User: The target is a CheW-like domain-containing protein from Enterobacteriaceae.

Target sequence: MTHKLNLSAVRITLGRQRFYIPATQVQRCSLVDYETDGIGRFSHWLGLPAEPEQDLHLHLIVPASGVQQGWYLWGKLENVILTQSDIYPLPDLLTQCCQLPALRALVWDESIVPLLSWAR

Starting binder: MSEEEKEKIEKIKKLLKEMLEELLNQVKKNPKLSKSEVGKKIIKKIEEKLKELEKVETEEELEKIIDFVSFLKFIMSKLLN

Computed backbone of the complex, before any changes:
């Protein structure tokens, strides 16, 4: 019965920063050779500096919610299992004020890591 | 380790302490955050980092605290604006 105590997630590493997305919200992740017009970077969407491309792999991460093209990222993607007790959802009042609508929870580990939800 | 390296580390520790204390005040000043379970955990983690910072002697230990401060500033900028 531990599956209800765990969340499958994709860990996204962009330089020194980490983010989680529930695995059920990710349609696919693929390695690609280059960026194409019309698809932005995950880092830009978050308001972070552009990641250096040197010594990194380019990924396309595609949400399950029907955003067809997704986001590019230079970094690392890993499938992980999170313990539900380490996940602290934002209360509704904070979510209503939050400037990043995808931010739904914080994950408690050695650091504090955002858990993002691609609502639609 | 040279006296110059020790002085650099102590300067960085002082800066990080000031940043951590400012972040702590920002959380405590916002009732929506400070009264929430997530906010209480943030406060606790900041307090833990302040204690860790007092004992920091290496650049590797400093980098971990720098990463925490940088990312918490990002998170707070989204929560408070």
């Amino acid at each position: 019965m531990t599956h209800k105590l765990n969340l499958s997630a994709v860990r996204i590493t962009l330089g020194r920063q980490r983010f989680y997305i529930p695995a059920t919200q990710v349609q696919r992740c693929s390695l690609v050779d280059y960026e194409t017009d019309g698809i932005g970077r995950f880092s830009h969407w978050l308001g972070l500096p552009a990641e250096p491309e040197q010594d990194l792999h380019l990924h396309l991460i595609v949400p399950a919610s029907g955003v067809q093209q997704g986001w590019y990222l230079w970094g690392k993607l890993e499938n992980v299992i999170l313990t539900q007790s380490d996940i602290y959802p934002l209360p509704d009042l904070l979510t209503q004020c939050c400037q990043l609508p995808a931010l739904r929870a914080l994950v408690w580990d050695e650091s504090i890591v955002p858990l993002l939800s691609w609502a639609r | 380790m040279s006296e110059e390296e020790k002085e650099k580390i102590e300067k960085i520790k002082k800066l990080l302490k000031e940043m951590l204390e400012e972040l702590l005040n920002q959380v405590k000043k916002n009732p929506k955050l400070s009264k929430s379970e997530v906010g209480k955990k943030i406060i606790k983690k900041i307090e833990e980092k302040l204690k860790e910072l007092e004992k920091v002697e290496t650049e590797e230990e400093l980098e971990k605290i720098i990463d925490f401060v940088s990312f918490l500033k990002f998170i707070m900028s989204k929560l408070l604006n």

Model: All structures and binding effects here are computed predictions, not measurements.

User: Is the binder likely to gain or lose affinity with V to K at position 38 and K to I at position 78?

Model: Likely to lose a great deal. In the starting design, our reference, V38 rests against target Y88, L90 and L106, while K78 touches target L100 and shares a backbone hydrogen bond with Q99. The variant cannot be placed reliably. Burying a charge at 38 may be costly, but the edits aren't separated.

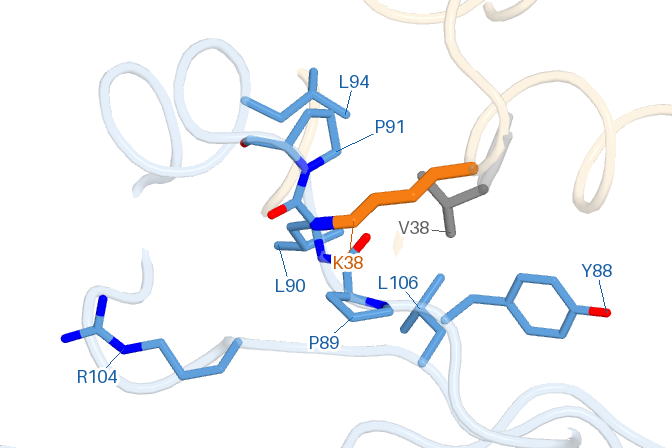
V to K at position 38, overlaid on the reference pose near target Y88, L90 and L106, with the old side chain gray, the new orange and the target blue. Each close-up shows one of several predicted models, with close polar atoms joined by dashes; some don't hold up in repeat predictions, and the text doesn't count them.

User: Would I regret ordering D to F at position 67 with F to Y at position 74?

Model: Probably; predicted binding gets far worse. Binder D67 gives up its salt bridge to target R16, and F74 acquires a hydroxyl where it meets the nonpolar target F19, L46 and L48. Either could hurt, but no dependable pose emerges.

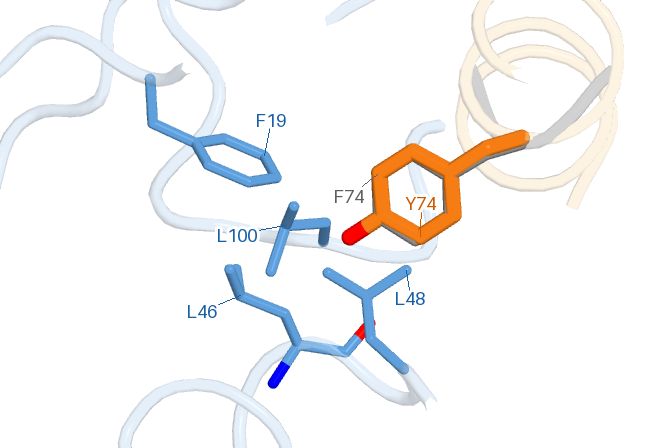
F to Y at position 74, overlaid on the reference pose near target F19, L46 and L48.

User: What is the net effect of D to N at position 67 with K to I at position 78?

Model: A large predicted loss. Asparagine lacks the charge that pairs with target R16, and branched isoleucine may disturb the backbone bond to target Q99. The new contacts are uncertain.

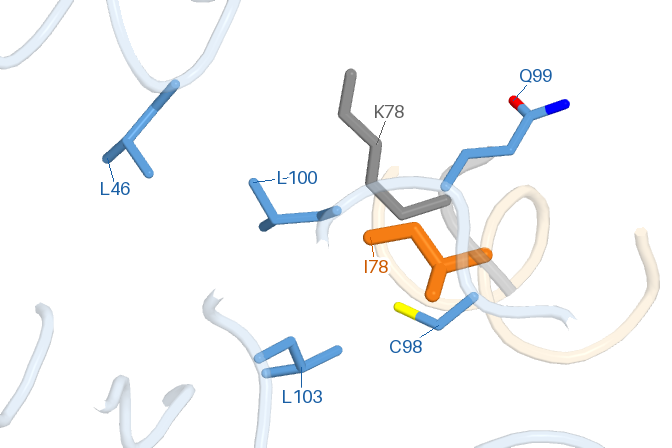
K to I at position 78, beside target Q99 and L100.

User: Is the binder worse after S to D at position 70 and K to I at position 78?

Model: Yes, it is predicted to bind worse, with no clear pose. Binder S70 has no stable contact to lose. Every variant with I78 suffers, which casts suspicion on it without isolating it.

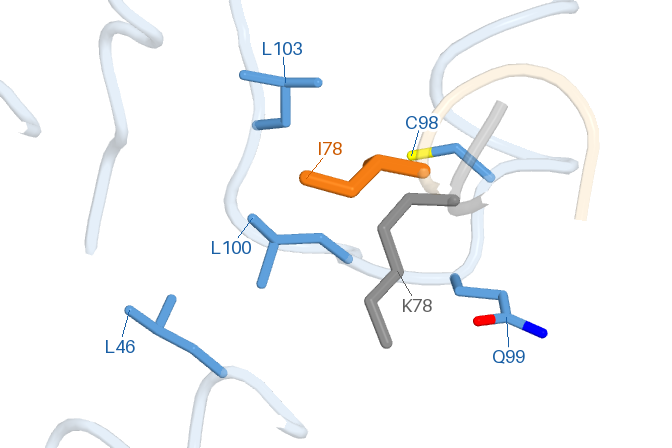
K to I at position 78, near target L46, Q99 and L100.

User: Assess S to Q at position 36 with D to E at position 67.

Model: Likely to lose much affinity. The binder's loop residue S36 sits against target P91, and D67 pairs with target R16. Both replacements are longer and may fit poorly, though no trustworthy pose confirms this.

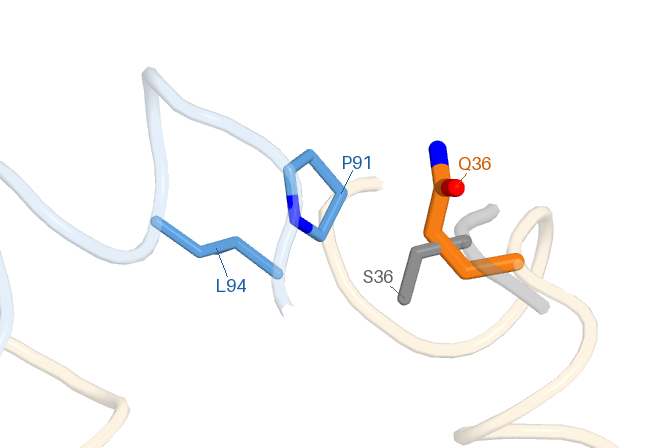
S to Q at position 36, beside target P91 and L94.

User: Would I regret K to A at position 41 with K to E at position 45?

Model: Probably; modelled binding gets worse. Binder K41 lies along target Y88 and W108, and K45 against target I112. The new pose is unresolved, but alanine offers less packing surface, and glutamate may repel target D109 and E110.

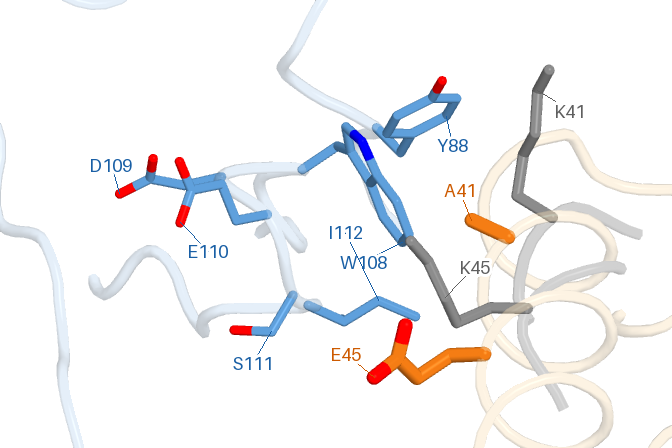
K to A at position 41 and K to E at position 45, near target Y88, W108 and I112.

User: What is the net effect of V to A at position 38 with E to D at position 63?

Model: Essentially none is predicted, so the reference stays. Binder A38 keeps target Y88 but loses L90 and L106, and the salt bridge from 63 to target R16 fades to a graze. A new contact between binder F74 and target L100 may compensate.

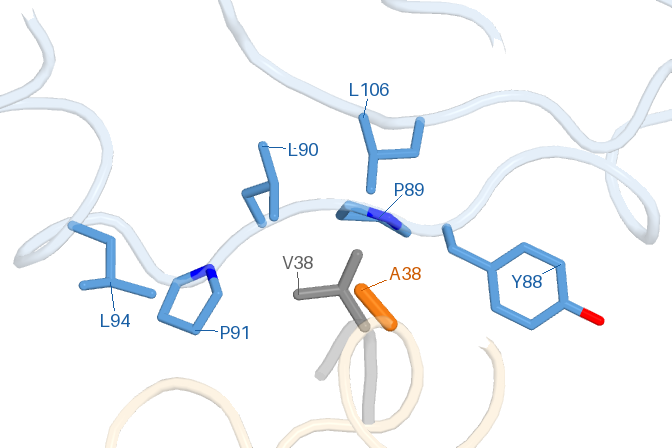
V to A at position 38, near target Y88, L90 and L106.

User: Is the binder worse after V to I at position 38 and I to Q at position 66?

Model: No, it is predicted to bind far better and becomes the reference. Binder Q66 leans on target R16, where I66 has no lasting contact, and binder S70 now hydrogen-bonds to target Q17 and the R16 backbone. I38 keeps only target L106, and a few other packing contacts lapse. The polar network may explain the gain, but neither edit is tested alone.

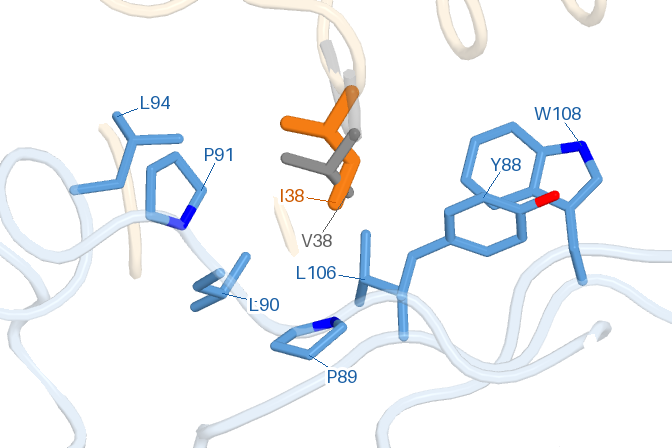
V to I at position 38, near target Y88, L90 and L106.

User: Assess E to Y at position 63 with I to V at position 75.

Model: Likely to lose affinity sharply. Binder Y63, like E63, only brushes target R16. The smaller V75 keeps target L106 and P114 but loses I112, and binder S70 lets go of R16. An underfilled pocket may unsettle the helix.

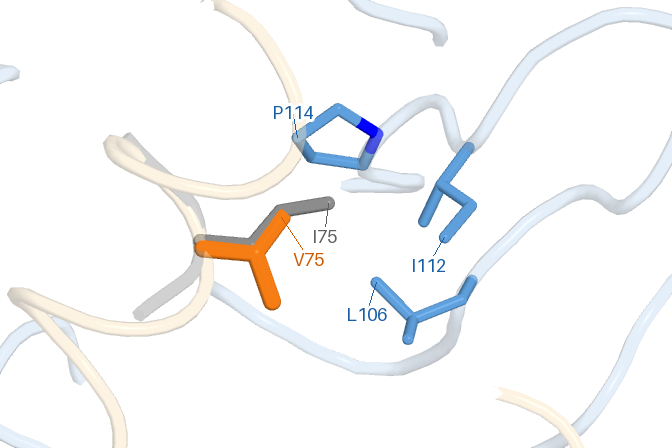
I to V at position 75, near target L106, I112 and P114.

User: Would I regret L to F at position 33 with L to I at position 79?

Model: Probably; computed binding is much worse. Binder F33 still meets target L94, while I79 trades target C98 for L90, L94 and L103. That added packing seems outweighed elsewhere: binder K45 leaves target I112, and target R16 loses its Q66 contact and S70 hydrogen bond.

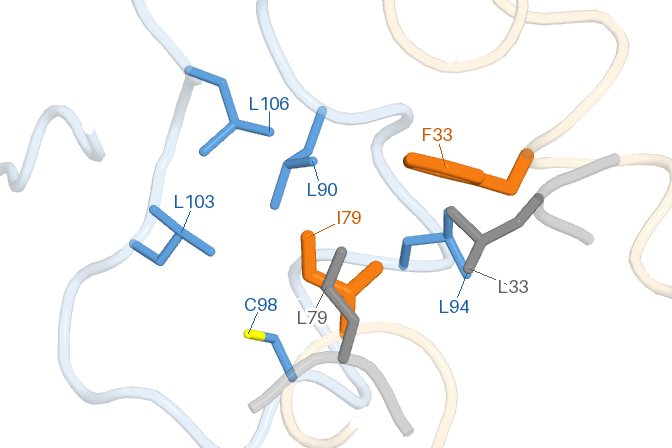
L to F at position 33 and L to I at position 79, near target L90, L94 and C98.

User: What is the net effect of S to D at position 70 with I to L at position 75?

Model: A large expected loss. Binder D70 merely skims target Q17; lacking serine's hydroxyl, it cannot donate that hydrogen bond to the target R16 backbone. Binder L75 retains target L106 but loses I112 and P114, suggesting that branching matters.

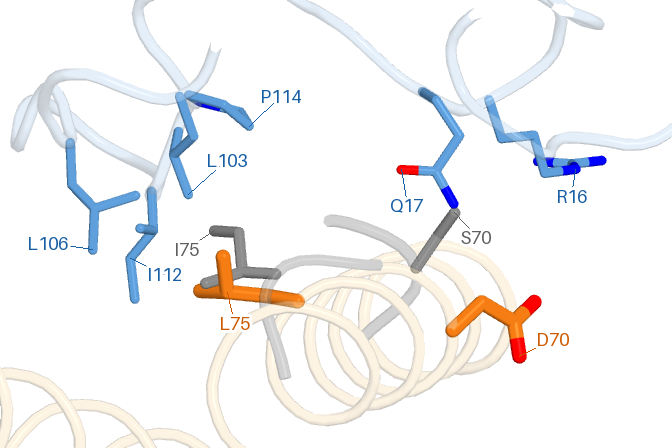
S to D at position 70 and I to L at position 75, near target R16, Q17 and L106.

User: Is the binder worse after L to A at position 33 and I to L at position 38?

Model: Yes, far worse in the prediction, with no reliable pose. Alanine probably falls short of target L94, which binder L33 covers, and leucine may sit differently against target L106.

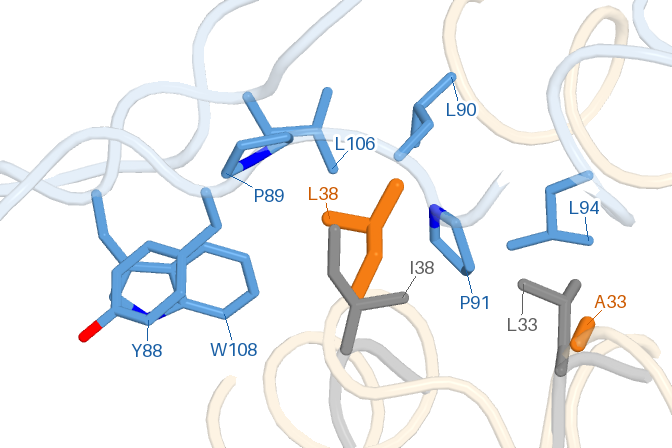
L to A at position 33 and I to L at position 38, overlaid on the reference pose near target L94 and L106.

User: Assess K to G at position 32 with N to Q at position 81.

Model: Likely to lose heavily. Binder K32 contacts target L93 and C97, whereas glycine hardly reaches L93 and may loosen the helix. Binder Q81 shifts its hydrogen bonding from target Q99 to C97, while binder Q66 and S70 come off target R16.

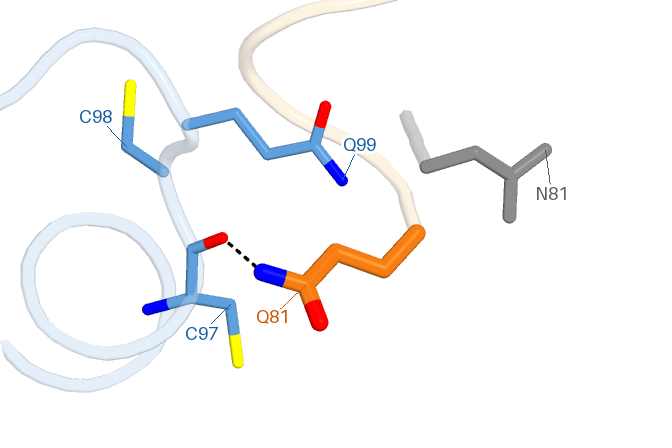
N to Q at position 81, beside target C97, C98 and Q99.

User: Would I regret E to K at position 63 with I to L at position 75?

Model: Probably; predicted binding drops steeply. Binder K63 brings a positive charge close to target R16, presumably repelling it, and binder Q66 and S70 lose that arginine. L75 again misses target I112 and P114.

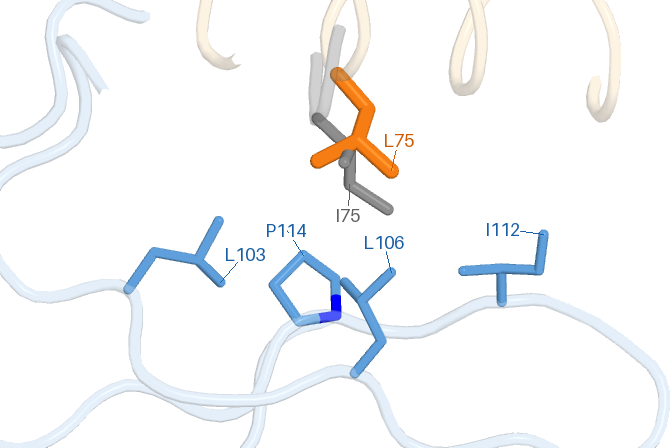
I to L at position 75, near target L106, I112 and P114.

User: What is the net effect of K to F at position 45 with L to D at position 80?

Model: A large modelled loss. Binder K45 rests on target I112, and L80 scarcely reaches target Q99. With no convincing pose for the variant, the contacts don't explain the result.

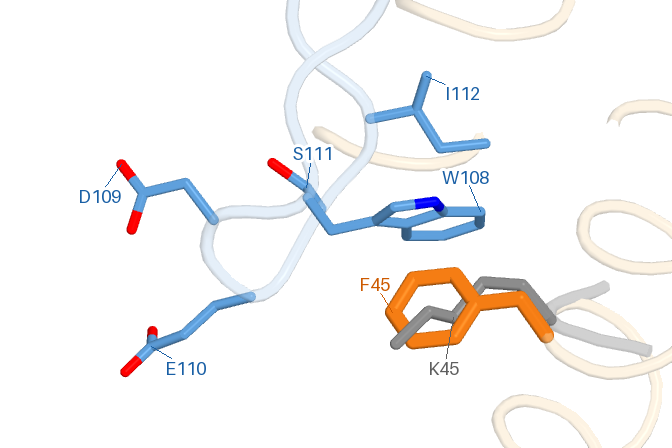
K to F at position 45, near target W108, E110 and I112.

User: Is the binder worse after E to D at position 63 and L to N at position 80?

Model: No, it is predicted to bind better and becomes the reference. Where binder E63 only grazes target R16, D63 forms a salt bridge and a backbone hydrogen bond. N80 makes no persistent contact, but binder L79 adds target L90 and L103, and I38 adds target Y88. D63 brings no gain alongside A38 earlier, so its value may depend on context, or N80 may contribute.

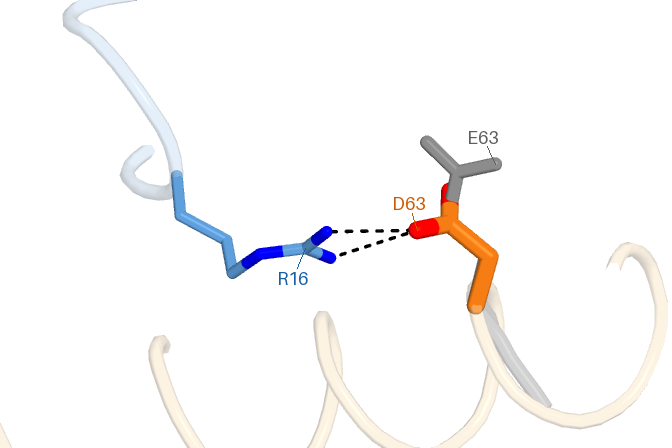
E to D at position 63, beside target R16.

User: Which design is best overall, and what does this target want?

Model: The best carries I38, D63, Q66 and N80, and is predicted to bind far better than the start, with a confidently modelled interface.

Final binder: MSEEEKEKIEKIKKLLKEMLEELLNQVKKNPKLSKSEIGKKIIKKIEEKLKELEKVETEEELDKIQDFVSFLKFIMSKLNN

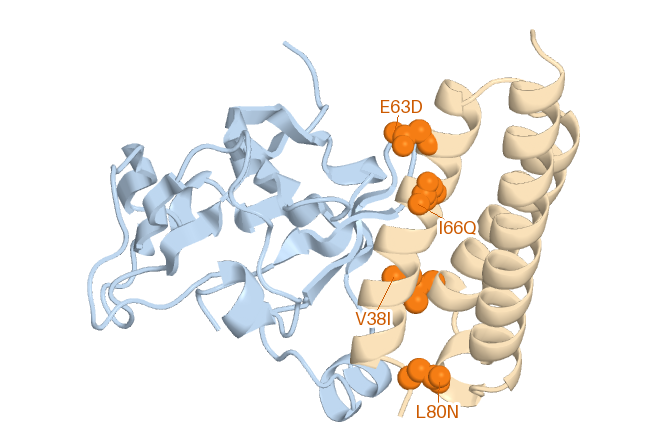
The final complex, with the target pale blue, the binder pale orange and side chains changed from the start as orange spheres.

The predictions favor a nonpolar core: aromatic F71 against target Q17, R18 and V113, F74 against target F19, L46 and L48, branched I75 against target L106, I112 and P114, and L79 against target L90 and L103. Around it, binder I38 and the long K41 cover target Y88 and W108, L33 covers target L94, and K45 and F68 cover target I112.

They also favor acidic D63 and D67 and neutral, polar Q66 and S70 around target R16, with binder K78 and N81 hydrogen-bonding to target Q99. Although the evidence comes from paired edits, they discourage positive charge at 38 or 63, isoleucine at 78, and replacing D67, S70 or I75. Extra packing elsewhere does not appear to make up for disturbing the network around target R16.